# Tuning a Two-Helix Grip on an Archaeal Sheet Domain

The target is the alpha-galactosidase NEW3 domain-containing protein from Archaea, and the binder is an 82-residue minibinder.

Target sequence: MAIFDLFGKKEVPGEGLYVIYTSLHPFRLYSHKSDFVELEVSLQNVYSAELLTSLVVVVPKGIGFEQSVLSQQREIRVGQMKPGEEKRFKIPIWASQRTDRGAYVLRVYAVSHYHDYGHVLNEAKKEVRLRVE

Starting binder sequence: MSSEESFEKQREFRERVKRLARRIMREYGVRWSEREVVFLVQISIYKEKGGPPIEELLELSDEEIEEFIRRYIEEELRRRRQ

Backbone model:
Amino acid sequence: MAIFDLFGKKEVPGEGLYVIYTSLHPFRLYSHKSDFVELEVSLQNVYSAELLTSLVVVVPKGIGFEQSVLSQQREIRVGQMKPGEEKRFKIPIWASQRTDRGAYVLRVYAVSHYHDYGHVLNEAKKEVRLRVE
Amino acid sequence: MSSEESFEKQREFRERVKRLARRIMREYGVRWSEREVVFLVQISIYKEKGGPPIEELLELSDEEIEEFIRRYIEEELRRRRQ
Repeated sequence: MAIFDLFGKKEVPGEGLYVIYTSLHPFRLYSHKSDFVELEVSLQNVYSAELLTSLVVVVPKGIGFEQSVLSQQREIRVGQMKPGEEKRFKIPIWASQRTDRGAYVLRVYAVSHYHDYGHVLNEAKKEVRLRVE
Repeated sequence: MSSEESFEKQREFRERVKRLARRIMREYGVRWSEREVVFLVQISIYKEKGGPPIEELLELSDEEIEEFIRRYIEEELRRRRQ
């Protein structure tokens, strides 16, 4: 069952310091209703040291983080994450009545920082497909 | 500069550090965690250079980055052998 060598704590998937799991609830978004879905993100620090962490979600034009769909990027300043710590986030993803039907790719980043959020050290990325009907 | 553009530049720098660290660890005969070495070397560079913008880090020569890596490895070997 254990996939990782606990000594050394090597990581291959995601190339880094975090593991990201995502789910959509519901998994389809209907634009004719000016509606939203909830993107659930589970973020875990899989490194051996505390990490100053932010979560950044980027979406294509046509969808957004509020009903007007004007914003395509959202940052959550998570704070210090202890080794092994897992945190969960629920992020609404909106369509408007003018949003074209189709597939949209959401990009989720777990970002580690040196000292303050202005200095990026490392990022892990997860892509999420959202269907707009 | 967008967040994603910044992430891409940081990844470019990190990949340079990783390639150099892999080679230098081989030279020293150590098989340490690449992830840990790269992380700590990046921190040491960032600390010594005073938190520079990524563009400044991208301008570092391979030789400059190699010096940080070698210093890290030699200090860590000294620590572990005591």

Nothing here was tested at the bench: the structures are computed, and so is every effect on binding.

The site on the target joins a strand surface (V56, V58, Q73, E75, R107, Y109, V111) to loops around L17 and H115–V120, with L121, N122 and E123 between them. Two binder helices cover it. In helix 1, S3 hydrogen-bonds to target Q73, E4 forms a salt bridge with R107, F7 sits among V56, Y109, V111, V120 and E123, Q10 bonds to the backbone of V120, and R14 pairs with E123. In helix 2, R35 reaches the backbone of G16, F39 nestles against L17, Y47, L51 and L121, and I43 and Y46 rest on Y114. Each round below swaps residues in the running best, which at first is the starting design.

## Round 1: R35A, L40N, S61E, E75R

This variant ranks far worse, and the running best stays as it is. In helix 2, R35 had bonded to the backbone of target G16 and lain against L17 and Y47, while L40 only grazed Y47. S61, in a loop, and E75, in helix 4, had no steady contact. The model finds no trustworthy placement for the variant, so there are no new contacts to compare. Alanine cannot make arginine's side-chain hydrogen bond, but whether that explains the drop is unclear.

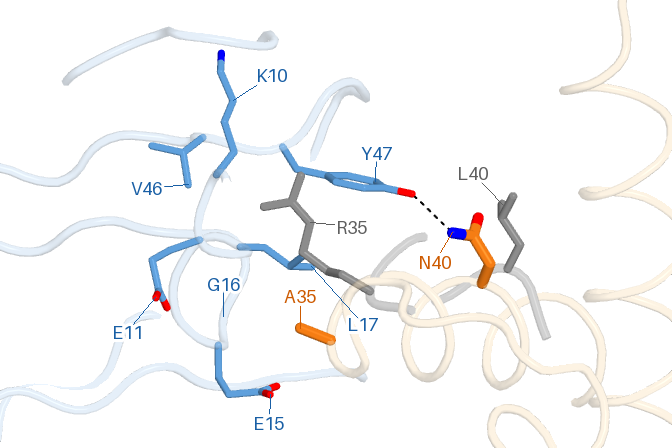
R35A and L40N near target residues G16, L17 and Y47, with the old side chains in gray, the new ones in orange and the target's residues in blue. In every panel, a dashed line is a polar contact in that particular model; the discussion ignores those that don't recur across predictions.

## Round 2: F7L, R11E, E36L, F39Y

Computed binding goes down sharply; the running best is kept. F7 and F39 each touched a largely greasy patch of the target, R11 sat near E123, and E36 leaned on Y47. With all four swapped, the model no longer settles on a pose. One likely contributor is F7L: leucine is smaller than phenylalanine and has no ring, so it probably fills the patch around V111 and V120 less well.

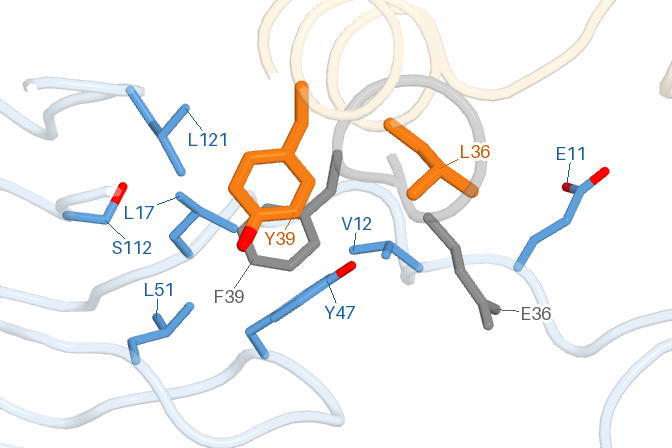
F39Y and E36L beside target residues L17, Y47, L51 and L121.

## Round 3: F7K, E36M

The pair is predicted to bind far worse, and the running best does not change. F7 had been in contact with target V56, Y109, V111, V120 and E123; E36 had touched Y47. No reliable pose comes back. Lysine's charge is probably a poor match for a patch lined with three valines, though E36M changed at the same time.

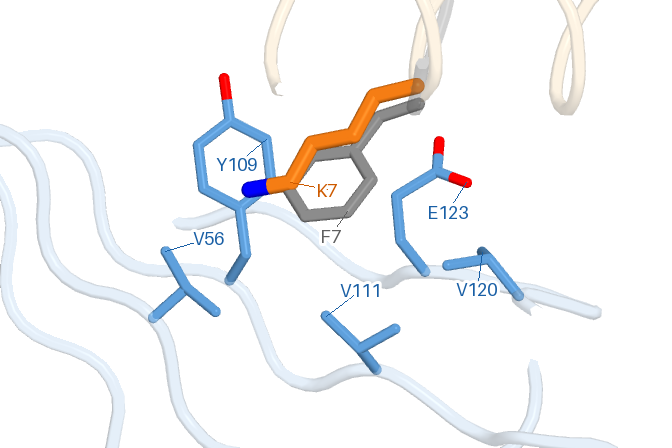
F7K among target residues V56, Y109, V111, V120 and E123, with the variant laid onto the earlier design's pose.

## Round 4: R35Q, K47V

Again the variant ranks far worse and is set aside. R35 had held the backbone of target G16 and rested on L17 and Y47, and K47, further along helix 2, merely brushed Y114. The model offers no dependable placement. Glutamine is shorter than arginine and uncharged, but it can still hydrogen-bond, and the old contacts alone don't account for so large a fall.

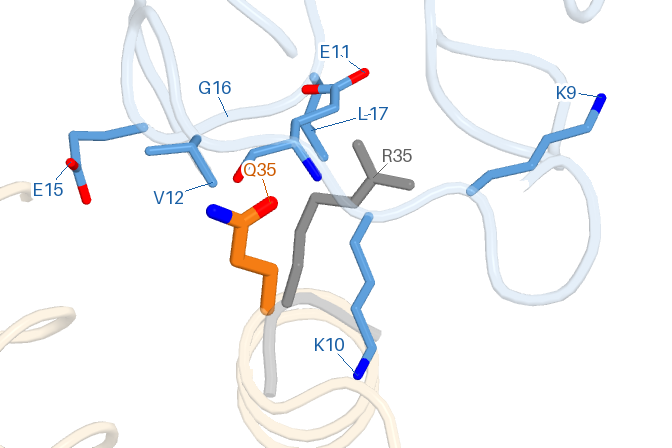
R35Q near target residues E15, G16 and L17, with the variant laid onto the earlier design's pose.

## Round 5: E4R, Q10R, R14E, I43L

Computed binding falls a long way, so the running best stands. E4 had paired with target R107 and bonded to Y109, Q10 had bonded to the backbone of V120, R14 had paired with E123, and I43 had touched Y114 and L121. The predicted complex is lost. The plainest suspect is charge: E4R sets positive against R107, and R14E sets negative against E123.

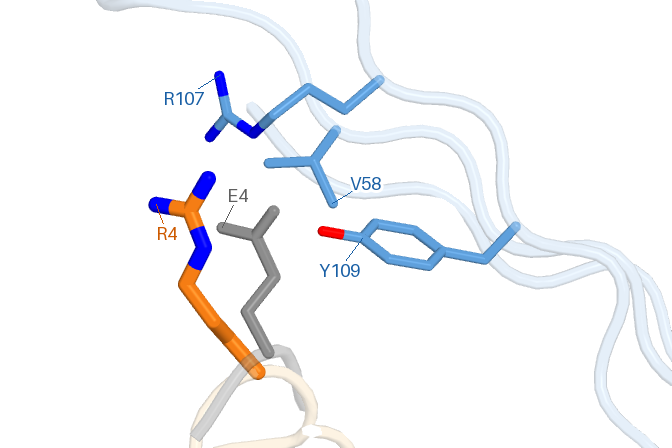
E4R facing target residues V58, R107 and Y109, with the variant laid onto the earlier design's pose.

## Round 6: E4V, Q10M, K18H, R35E

This one ranks worse, and the running best holds. Here the model does give a pose, though a shifted one. V4 touches only target Q73, having lost V58, R107 and Y109. M10 still rests on V120 but without the hydrogen bond, and H18 loses K18's salt bridge with E15. E35 swaps the bond to G16 for new hydrogen bonds to N122. Those gains don't make up the difference, perhaps because valine has no charge to offer R107.

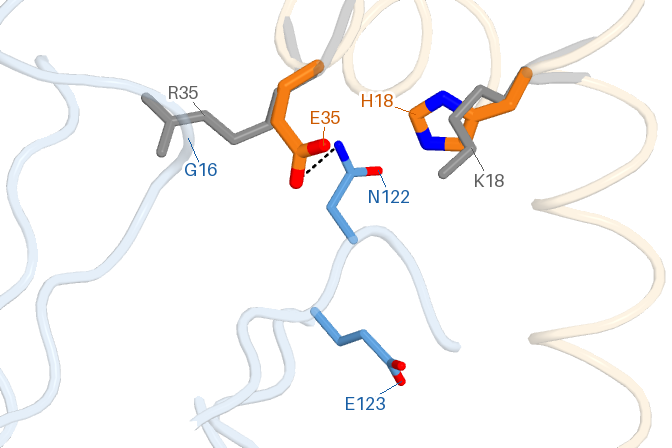
R35E and K18H around target residues G16, N122 and E123, with the old binder laid onto the new pose.

## Round 7: R14N, F39M

The double swap is predicted to bind far worse; the running best remains. R14 had bonded to the backbone of target L121, lain on N122 and paired with E123. F39 had covered L17, Y47, L51 and L121. The model cannot place the variant with confidence. Asparagine carries no charge to pair with E123, which may be part of the cost, but F39M cannot be ruled out.

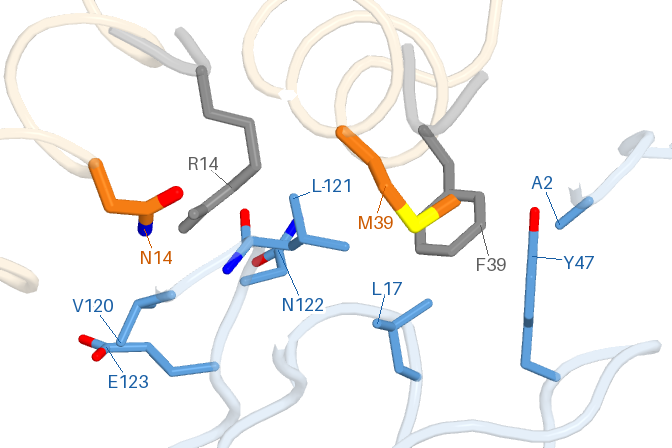
F39M and R14N near target residues L17, Y47, L121, N122 and E123.

## Round 8: R11M, R14K, E36K, F39W

Computed binding comes out about level, and the running best is retained. The pose shifts, yet much of the chemistry survives. K14 keeps the salt bridge with target E123, M11 now rests on that same residue, and W39 covers L17, L121 and N122, giving up Y47 and L51. K36 has no steady contact. Elsewhere, E4 loses its packing on V58 and R107. Keeping a positive charge at 14 and a large ring at 39 probably helps the variant hold its own.

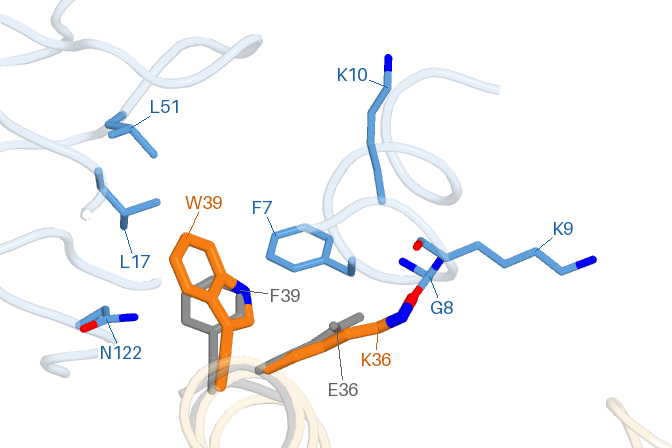
F39W and E36K near target residues L17, L51 and N122, with the old binder laid onto the new pose.

## Round 9: E4Q, Q10V

The variant ranks far worse, and the running best is unchanged. Q4 now only grazes V58, Q73, R107 and Y109 on the target, with neither the salt bridge to R107 nor the hydrogen bond to Y109. V10 still sits on V120 but has lost its bond to that residue's backbone. Glutamine is close to glutamate in size but neutral, so the missing charge opposite R107 is a reasonable suspect.

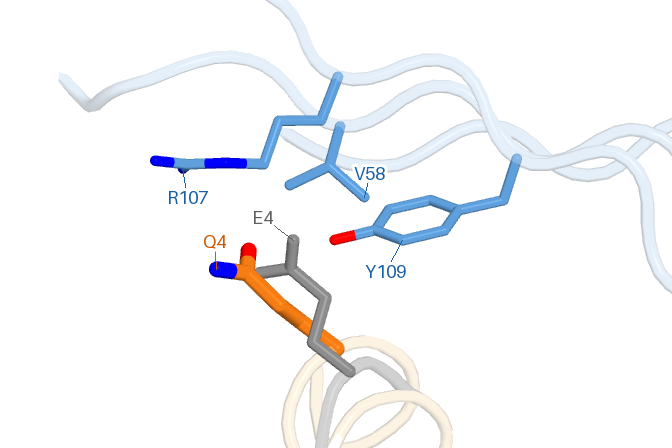
E4Q facing target residues V58, R107 and Y109.

## Round 10: E4V, R11V

Predicted binding is far worse, leaving the running best in place. E4 had supplied the salt bridge to target R107 and the hydrogen bond to Y109, while R11 had only skimmed E123. No pose emerges that can be trusted. Valine can make neither of E4's polar contacts, which probably hurts, although R11V also removes a positive charge near E123.

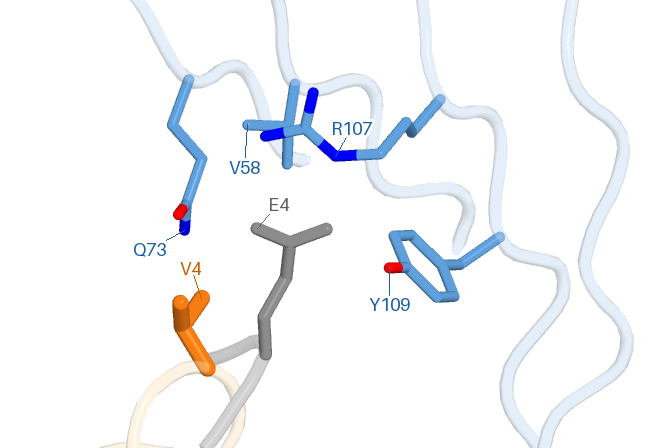
E4V near target residues V58, Q73, R107 and Y109, with the variant laid onto the earlier design's pose.

## Round 11: E4W, F7W, R35Y, L40N

This set ranks worse, so the running best carries on. W7 keeps every target contact F7 had and adds a hydrogen bond to E123. Y35 touches G14, E15, G16, L17 and N122, and bonds to the backbone of L17. W4, however, reaches only V58 and Q73, and N40 has no steady contact. The pose shifts, and K18 loses its salt bridge with E15. The lost charge pairing with R107 may outweigh the added aromatic surface.

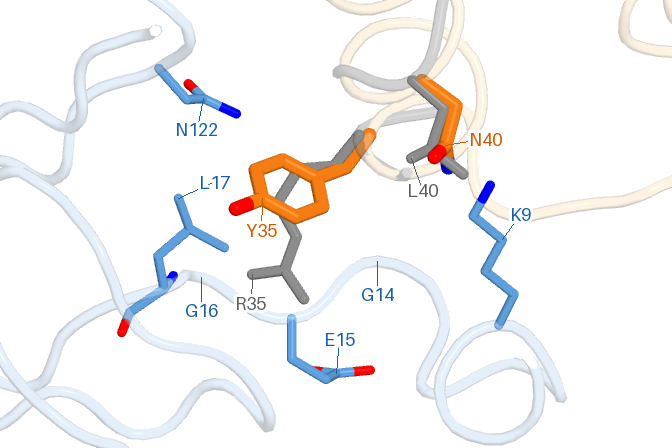
R35Y and L40N near target residues G14, G16, L17 and N122, with the old binder laid onto the new pose.

## Round 12: F7N, R11E, I43L, Y46M

Computed binding drops steeply, and the running best stays put. F7 had filled the valine-rich patch on the target, R11 had brushed E123, I43 had touched Y114 and L121, and Y46 had rested on Y114. The model returns no firm pose. Asparagine is small and polar, so it is probably a poor replacement for F7, but four swaps at once hide their separate shares.

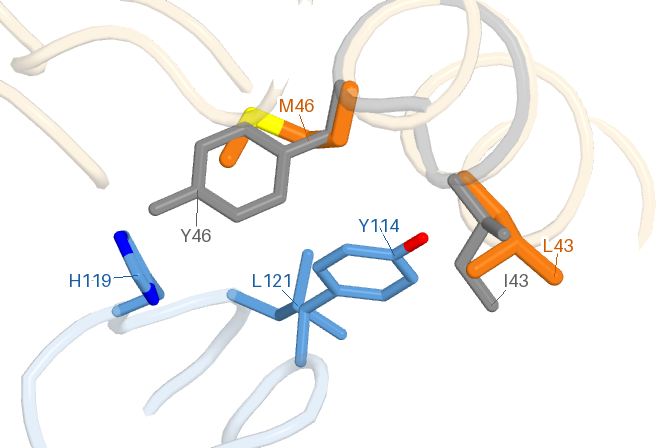
Y46M and I43L near target residues Y114, H119 and L121, with the variant laid onto the earlier design's pose.

## Round 13: F7Y, E36L

The pair is predicted to bind far worse; the running best is kept. Y7 touches only V111 and V120 on the target, giving up V56, Y109 and E123, while L36 still lies on Y47. The pose shifts, and E4 loses its packing on V58 and R107. Tyrosine adds a polar hydroxyl to phenylalanine's ring, which may suit this greasy patch less well.

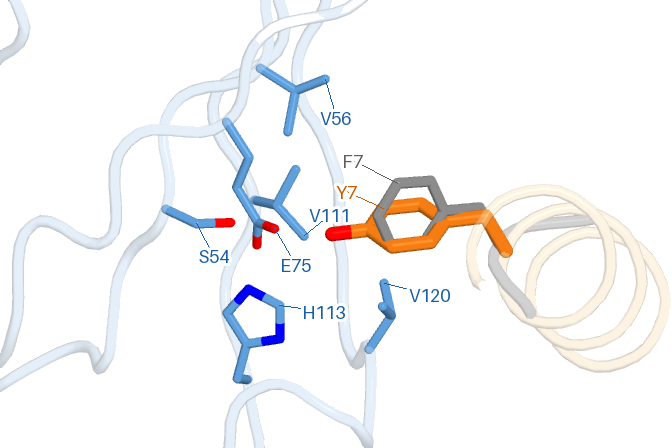
F7Y near target residues V56, V111 and V120, with the old binder laid onto the new pose.

## Round 14: S3Y, R35Y, L40V, G51E

This variant ranks better and becomes the new running best, carrying all four swaps. Y3 lies on target V56, Q73 and E75, bonds to E75, and hydrogen-bonds to Q73 through its own backbone. Y35 touches E15, G16, L17 and N122 and bonds to N122. E51, in a loop, gains Y114, H115 and H119, with a hydrogen bond to H115, though it sits near the like-charged D116. V40 makes no steady contact. The larger side chains at 3 and 51 probably add useful surface, but the swaps' shares can't be separated.

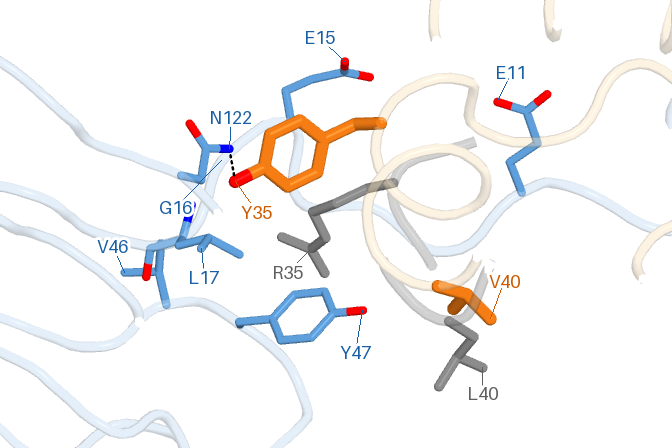
R35Y and L40V near target residues E15, G16, L17, Y47 and N122.

## Round 15: Y3H, Y35D

Computed binding goes up again, and both swaps join the running best. H3 keeps its contact with target V56 and E75 but drops Y3's hydrogen bonds. D35 merely grazes G14, where Y35 had touched four residues. Q42 gains a hydrogen bond to N122 as R14 loses one. Fewer direct contacts accompany a better rank, and the contacts don't explain why.

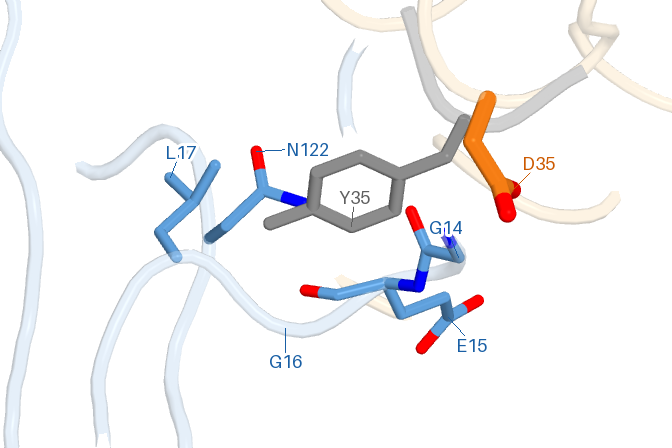
Y35D near target residues G14, E15, G16, L17 and N122.

## Round 16: F7W, Q42M

The variant ranks far worse, and the running best is untouched. W7 keeps V56, V111 and V120 on the target but loses Y109 and E123. M42 still rests on L121 without Q42's hydrogen bond to N122. The pose shifts, and H3 loses both V56 and E75. Tryptophan's extra bulk may be hard to fit here, though Q42M could be just as costly.

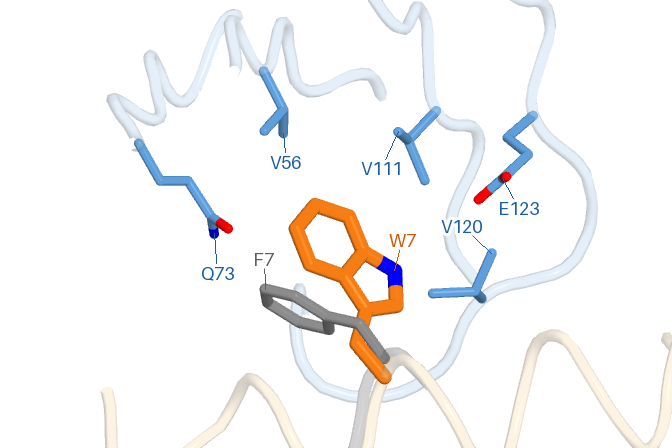
F7W near target residues V56, V111, V120 and E123, with the old binder laid onto the new pose.

## Round 17: F7L, Q42W, Y46L, E51S

Predicted binding is far worse, so the running best survives. In it, Y46 touches target Y114, H119 and L121 and bonds to the backbone of V120, while E51 holds H115 and H119. F7 and Q42 make the contacts already described. The model loses its grip on the pose altogether. Leucine has no hydroxyl to replace Y46's hydrogen bond, one plausible loss among several.

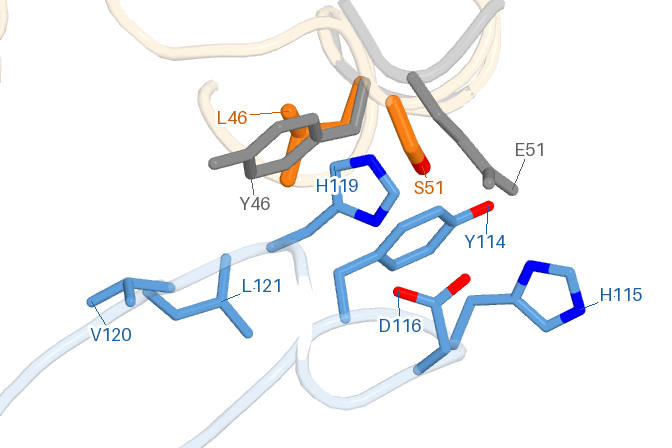
E51S and Y46L near target residues Y114, H115, H119 and V120, with the variant laid onto the earlier design's pose.

## Round 18: Q10N, R11D

This pair ranks worse, and the running best stays as it is. N10 still rests on target V120 but bonds to the backbone of L121 instead. R11 had formed a salt bridge with E123; D11 puts a like charge there, and R14's salt bridge with E123 disappears too. Repulsion between D11 and E123 is the likely problem.

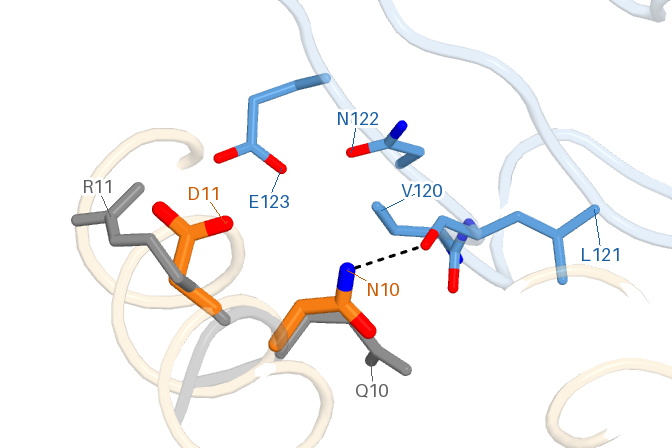
Q10N and R11D near target residues V120, L121, N122 and E123.

## The best design

The overall best is the variant from round 15, which ranks far better than the start. It differs by S3H, R35D, L40V and G51E.

Final binder sequence: MSHEESFEKQREFRERVKRLARRIMREYGVRWSEDEVVFVVQISIYKEKGEPPIEELLELSDEEIEEFIRRYIEEELRRRRQ

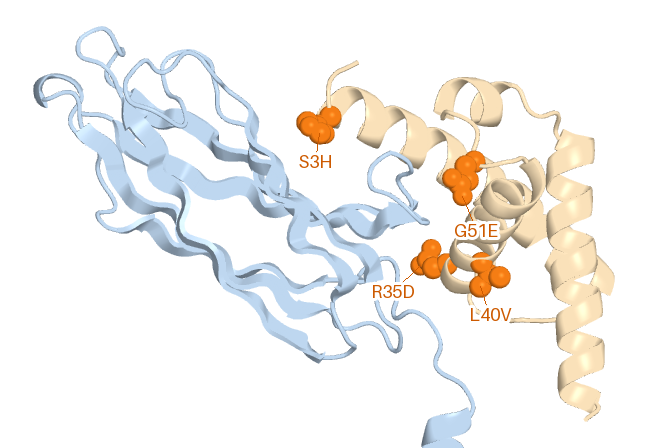
The whole final complex, with the target in pale blue, the binder in pale orange and the side chains that differ from the start as orange spheres.

## What this target wants from a binder

The predictions favor an acid at position 4, facing target R107 and Y109. Arginine, valine, glutamine and tryptophan there all came in variants that ranked worse, though never alone. Position 7 favors phenylalanine against the valine-rich patch: smaller, polar, charged and bulkier replacements all sat in losing sets.

Near E123, the predictions favor positive charge at 14, where lysine held level in a mixed set, and disfavor acids at 11 and 14. Position 11 is not strict, since methionine appeared in that same level set. Glutamine at 10 looks worth keeping, as all four replacements came with losses.

On helix 2, position 39 favors a large, greasy ring: phenylalanine is best supported, and tryptophan was tolerated in company. I43, Y46 and Q42 are safest left alone, though no swap there was tested by itself. Position 35 is more open: arginine isn't required, and aspartate sits in the best design for reasons the contacts don't show. Histidine at 3 and glutamate at 51 also belong to that design, but their separate worth is unproven, and E51 has D116's like charge nearby.

The main things to avoid are matching charges opposite R107 or E123, and charged or small polar side chains in the patch that F7 fills.